# Designing a minibinder for a bacterial glutathione peroxidase

A loop phenylalanine with charged neighbours marks this site on glutathione peroxidase from Oxalobacteraceae. All structures and binding outcomes here are computed, not measured.

Target sequence: MNDTQNRPPFPDRLSVDPRSPYYNAAIFEHDVGIKLNDKERFEVEEYCISEGWIKVPAGKALDRKGNPLMTKVKGTVEPFYR

Starting 72-residue binder: SFRRPVEEMLAIAGSPGPFNRFDDYVERNGLSVREAVRLFRLILREYKRRNPGDLPQLFRMRDFLRRWEAQQ

Backbone model:
């Protein structure tokens, strides 16, 4: 158990949406950042390391259910704690 | 002090989602980057105190501040 800062290891896939099966509250108790190809990215809704993508809003567009339309941007994903 | 704008942003939106109001406040009041960062951190701290379980929104608020700073 890592007791120093109580920082769980990052999973392969993580979503900020609390309705997602990939949401993890224990991770989001901390200040999380995400890099894609060694550059920090913002507005990241979800990532997957093994598939190599982040999910970000596609501008202001909405899907049929009124949620922001999302797009996947491919690359090497690295989540980190600040 | 920033007490009034913190309460105003928290009360009007019911959430920290209206980040456009933050930009408007900074512009209207001629805040420096340092003053604006301090203001937003006060908003964050108070939001967390009132809504400690709303971790997704705290993530979005921290994300917004970093994006905003990167644009200055």
């Amino acid at each position: 158990m890592n007791d120093t800062q109580n920082r769980p290891p990052f999973p392969d896939r993580l979503s900020v949406d609390p309705r997602s099966p990939y949401y993890n509250a224990a991770i989001f108790e901390h200040d999380v950042g995400i890099k894609l190809n060694d550059k920090e990215r913002f507005e990241v809704e979800e990532y997957c390391i093994s598939e190599g993508w982040i999910k970000v809003p596609a501008g202001k567009a909405l899907d049929r259910k009124g949620n922001p339309l999302m797009t996947k941007v491919k690359g090497t994903v690295e989540p980190f704690y600040r | 002090s920033f007490r009034r704008p913190v309460e105003e942003m928290l009360a009007i939106a019911g959430s920290p989602g209206p980040f456009n109001r933050f930009d408007d406040y900074v512009e209207r009041n001629g805040l420096s980057v340092r003053e604006a960062v301090r203001l937003f951190r006060l908003i964050l701290r108070e939001y967390k105190r009132r809504n400690p379980g709303d971790l997704p929104q705290l993530f979005r608020m921290r994300d917004f501040l970093r994006r905003w700073e990167a644009q200055q």

The starting design, our first lead, docks through helix 4. Its Leu55, Pro56 and Phe59 cover a largely nonpolar patch around target Phe28, while its Asp63, Arg66 and Arg67 gather around that loop residue, Phe42. Each candidate mutates the current lead and replaces it only by ranking better.

## 1. What does R62P + R67Y do?

Result: The candidate ranks far worse, with no reliable docking. In the lead, binder Arg62 touches target Asp31, and Arg67 forms a salt bridge with target Glu43. Proline may distort helix 4, and tyrosine cannot pair charges, but their effects are not separated.

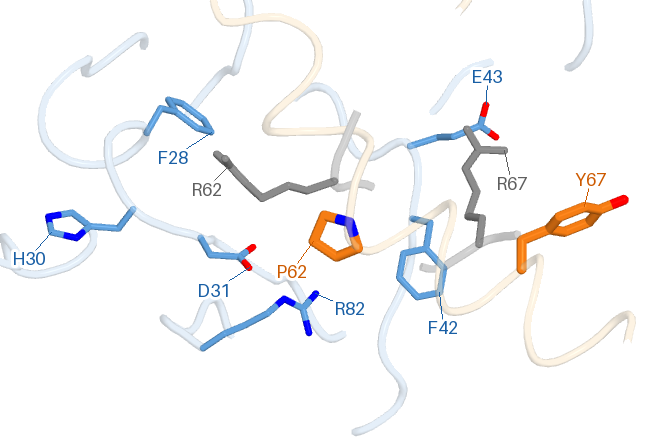
R62P + R67Y overlaid on the earlier pose, with old side chains gray, new ones orange and target residues, including Asp31, Phe42 and Glu43, blue. Dashes in these pictures mark polar contacts in a single prediction; the text goes by what most predictions agree on, which may be fewer bonds.

## 2. How does L55F + R66K fare?

Result: It is predicted to impair binding. Phe55 meets the same target residues as leucine: Ala25, Phe28 and Glu29. Lys66 stays against target Phe42 but loses the salt bridge to Asp31, perhaps because lysine has a shorter reach.

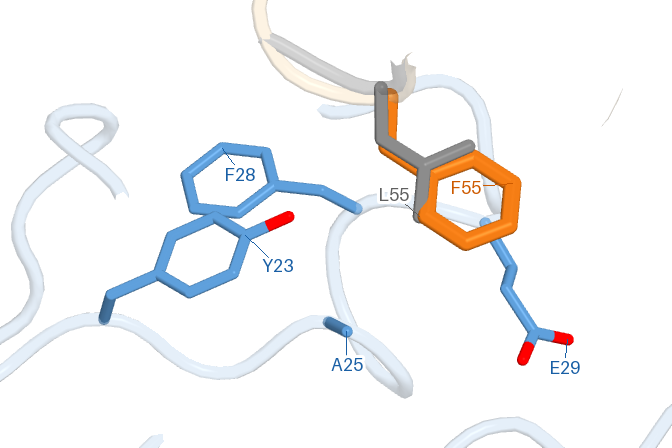
L55F beside target Ala25, Phe28 and Glu29.

## 3. What about L55W + R66K?

Result: This pair ranks far worse, and its placement is uncertain. It differs from candidate 2 only at binder position 55, suggesting that tryptophan is too bulky for the surface around target Phe28.

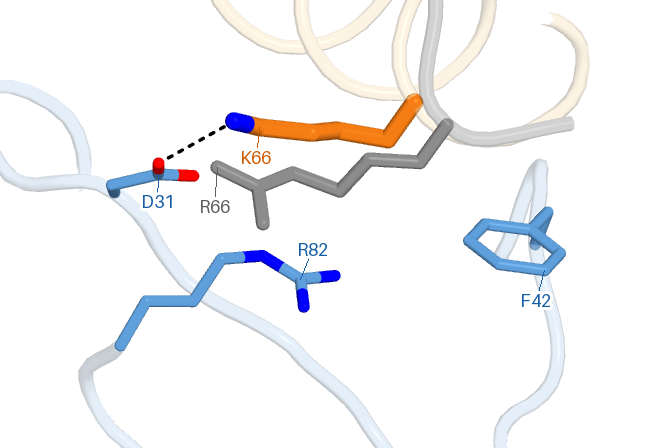
R66K near target Asp31, Phe42 and Arg82.

## 4. What follows from A11K + P52G + L55S?

Result: The candidate ranks worse. Small, polar Ser55 gives up leucine's packing, a plausible cause, while binder positions 11 (helix 1) and 52 (a loop) make no lasting contact before or after. The binder shifts, engaging target Lys60 and Gly66 but losing packing on Asp31 and Glu43.

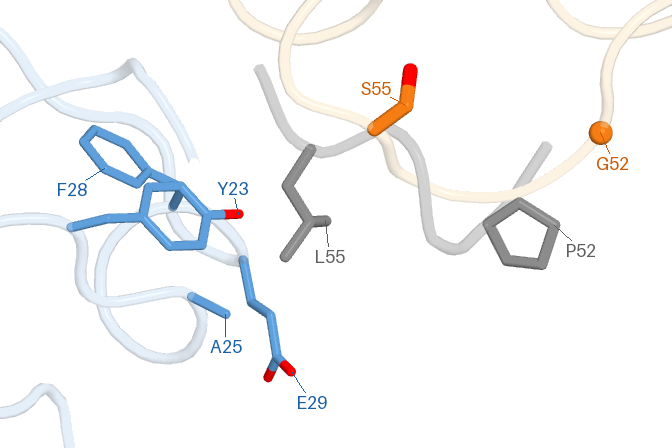
L55S + P52G with target Ala25, Phe28 and Glu29.

## 5. How does P56M + R66E compare?

Result: It is predicted to impair binding greatly, leaving no dependable pose. In the lead, Pro56 rests on target Pro18 and Tyr23. Methionine may fit poorly there, and Glu66 may be repelled by target Asp31, arginine's former partner.

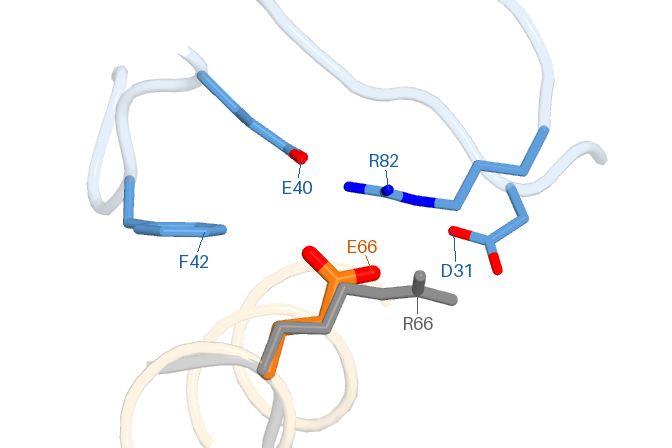
R66E overlaid on the earlier pose, near target Asp31, Phe42 and Arg82.

## 6. What does E7R + N20H + D63Q change?

Result: The candidate ranks better and becomes the current lead. Gln63 keeps aspartate's hydrogen bond to the target's Glu43 backbone, adds one to the Val44 backbone, and packs against both residues and Phe42. A longer, neutral amide plausibly suits this acidic loop.

On helix 2, His20 gains contact with target Lys60, while Arg7 on helix 1 stays outside the interface. Binder Arg67 loses its packing on Glu43 but keeps the salt bridge. No single mutation can take the credit, and all three carry forward.

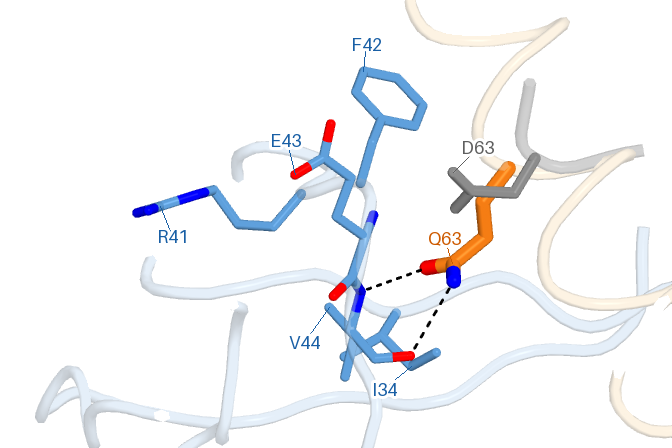
D63Q beside target Phe42, Glu43 and Val44.

## 7. What happens with F59V + R66D?

Result: It ranks far worse and cannot be placed with confidence. The lead's Phe59 spans target Val16, Phe28, Val32 and Ile34. Valine offers less nonpolar surface, and Asp66 would face the like charge of target Asp31.

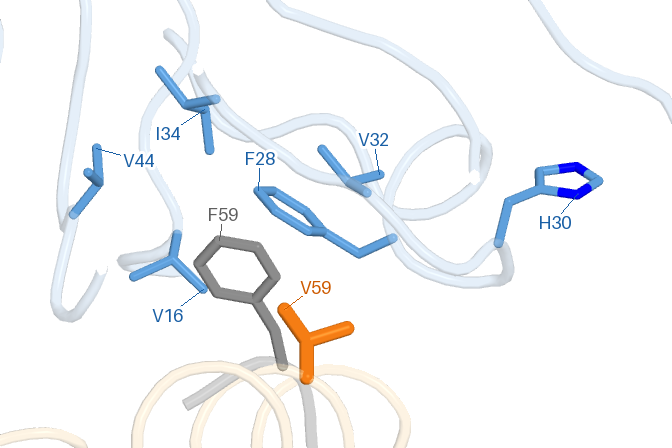
F59V overlaid on the earlier pose, among target Val16, Phe28, Val32 and Ile34.

## 8. And with F59V + R66Q?

Result: Predicted binding is essentially unchanged, so the lead stays. Val59 reaches only target Val16 and Phe28, but Gln66 hydrogen-bonds to Asp31 and Arg82 while still lying against Phe42. Binder Asp24 gains a salt bridge to target Lys60, as Leu55 and Gln63 lose some packing. Only position 66 differs from candidate 7, so glutamine appears much better tolerated there than aspartate.

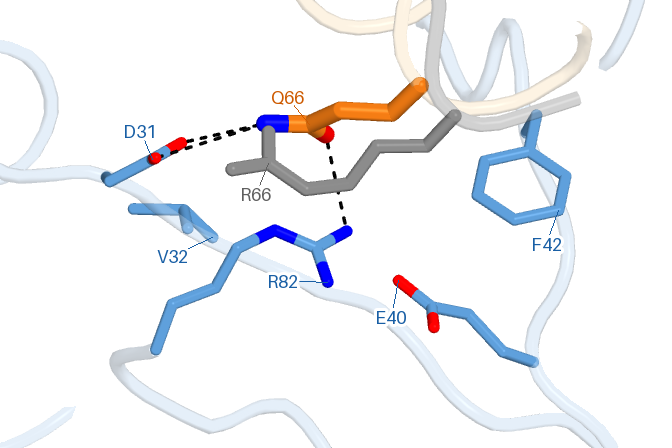
R66Q near target Asp31, Phe42 and Arg82.

## 9. Where does S15E + H20N + R21D rank?

Result: It ranks about level with the current lead and is not kept. Asn20 touches target Lys60 as histidine does. Binder positions 15 (a loop) and 21 (helix 2) remain off the interface, which may be why their new charges matter little.

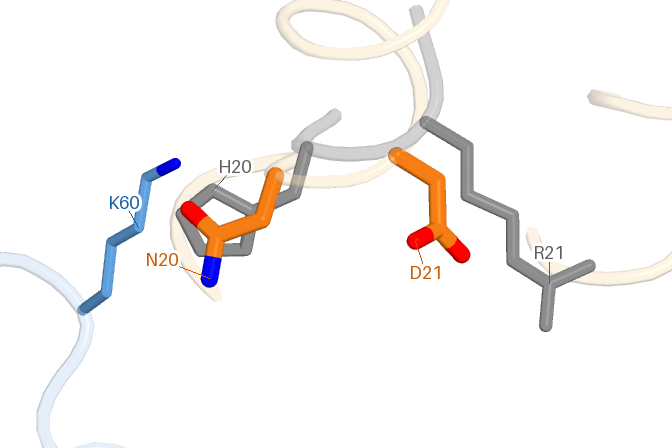
H20N + R21D with target Lys60.

## 10. What does R60Y + Q63V do?

Result: The pair is predicted to impair binding severely, and no trustworthy pose emerges. Tyrosine cannot replace Arg60's salt bridge to target Glu45. Valine's side chain cannot hydrogen-bond to the target backbone, and its branching may also destabilize helix 4.

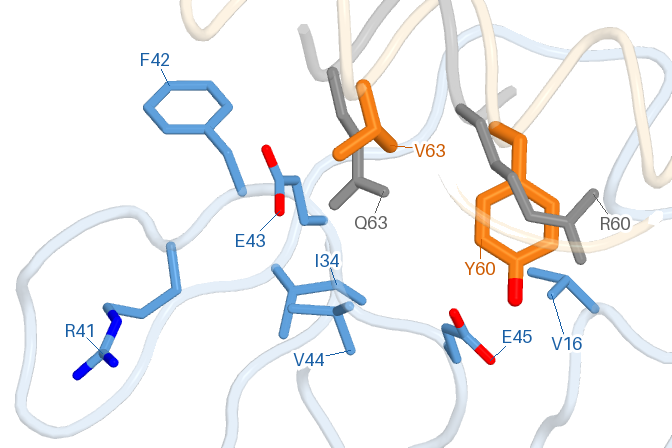
R60Y + Q63V near target Phe42, Glu43, Val44 and Glu45.

## 11. How does H20Q + R60K + Q63L fare?

Result: This candidate ranks far worse. Gln20 still touches target Lys60, and binder Lys60 preserves the bridge to target Glu45. Leu63 packs where glutamine does but loses both backbone hydrogen bonds, the likeliest cause. Binder Leu55 and Phe59 also lose contact with target Phe28 and Ile34, respectively.

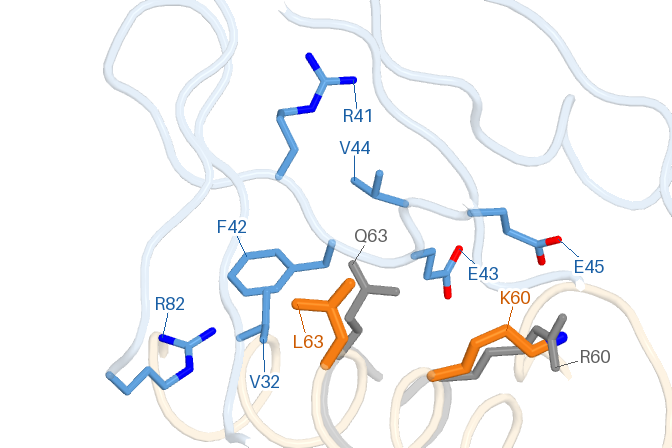
R60K + Q63L beside target Phe42, Glu43, Val44 and Glu45.

## 12. What about H20K + R62L + R66K?

Result: The mutations are predicted to impair binding. In the current lead, both Arg62 and Arg66 form salt bridges with target Asp31, and neither replacement does. Lys20 also loses contact with target Lys60, possibly through charge repulsion.

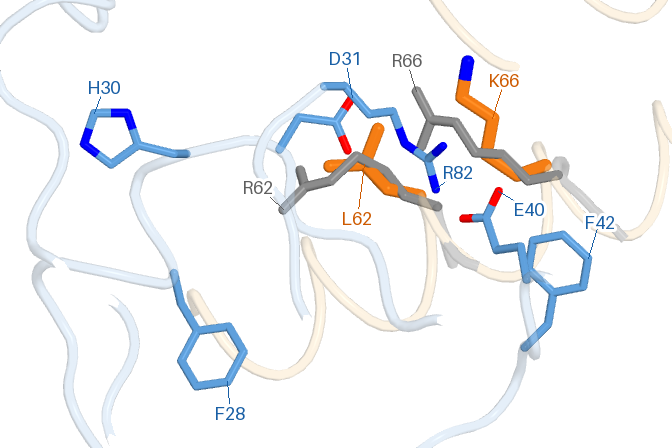
R62L + R66K near target Asp31, Phe42 and Arg82.

## 13. How does L55I + P56I + R62Q compare?

Result: It ranks worse. Ile55 retains only target Phe28, while Ile56 keeps Tyr23 and trades Pro18 for Val16 and Phe28. Gln62 merely grazes target Asp31, without arginine's salt bridge. Binder Phe59 and Gln63 lose packing too, and a new bridge from Asp24 to target Lys60 apparently cannot compensate.

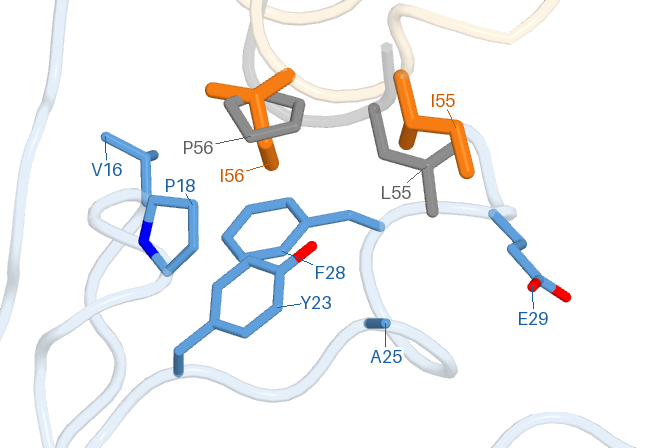
L55I + P56I among target Val16, Pro18, Tyr23 and Phe28.

## 14. What follows from R60K + R66L?

Result: The candidate ranks worse. Binder Lys60 maintains the bridge to target Glu45, so suspicion falls on Leu66, which touches target Phe42 but neither Asp31 nor Arg82. Binder His20 also separates from target Lys60.

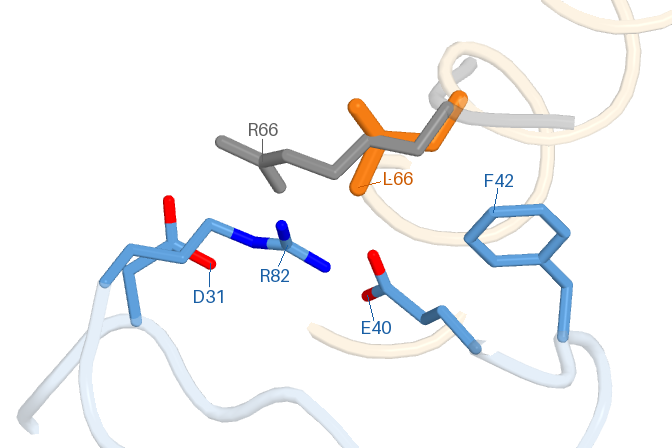
R66L near target Asp31, Phe42 and Arg82.

## 15. What happens with F19P + I43V?

Result: The pair is predicted to improve binding and gives the new current lead. On helix 2, Phe19 has no lasting target contact, whereas Pro19 nestles against target Pro57 and Pro68. Binder Asp24 gains a salt bridge to target Lys60, although Asp23 approaches the like-charged target Glu43.

Position 43 on binder helix 3 stays off the interface. Compact proline plausibly lets helix 2 settle closer, but an indirect contribution from Val43 remains possible.

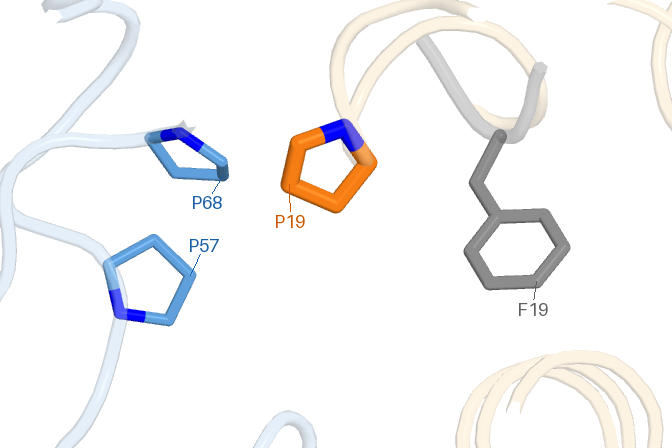
F19P beside target Pro57 and Pro68, with the old binder overlaid on the new pose.

## 16. Where does R66L + R67M rank?

Result: It ranks worse. Both nonpolar replacements still touch target Phe42, but the salt bridges to Asp31 and Glu43 disappear, suggesting that packing alone is a poor substitute. Helix 2 also loses its contacts with target Pro68 and, through Asp24, Lys60.

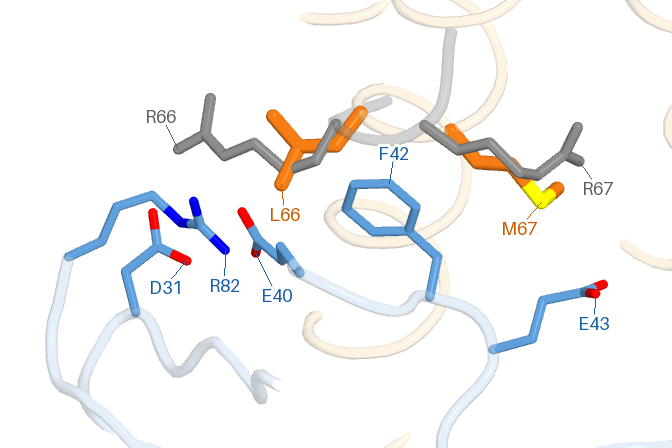
R66L + R67M near target Asp31, Phe42 and Glu43.

## What this target wants from a binder

Candidate 15 is the best overall. It carries E7R + F19P + N20H + I43V + D63Q, ranks far better than the start, and has a confidently predicted interface.

Final sequence: SFRRPVREMLAIAGSPGPPHRFDDYVERNGLSVREAVRLFRLVLREYKRRNPGDLPQLFRMRQFLRRWEAQQ

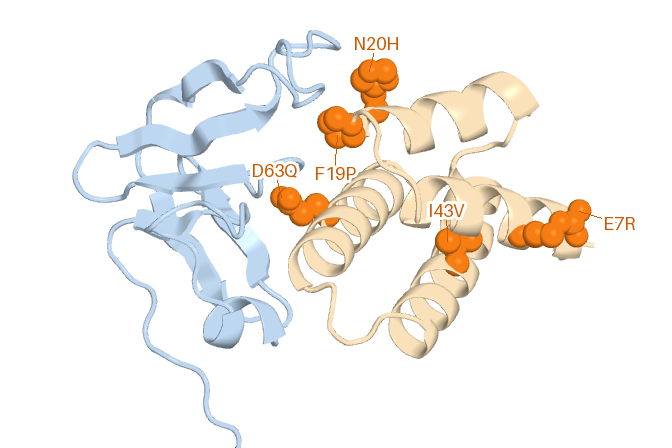
The final complex, with the target pale blue, the binder pale orange and side chains that differ from the start as orange spheres.

The predictions favor a helix 4 that combines nonpolar packing with precise polar contacts. Leu55, Pro56 and Phe59 cover the patch around target Phe28, and Gln63 hydrogen-bonds to the backbone just beyond target Phe42. Binder Arg60, Arg66 and Arg67 pair with target Glu45, Asp31 and Glu43, respectively, with Arg62 also against Asp31. Val59 and Gln66 are tolerated together. On helix 2, the favored design sets compact Pro19 against the target's prolines, with polar His20 and acidic Asp24 at target Lys60.

Because the mutations come in groups, individual preferences remain inferences. The predictions argue against tryptophan or serine at binder position 55, proline at 62, nonpolar side chains at 63, and acids, lysine or leucine at 66.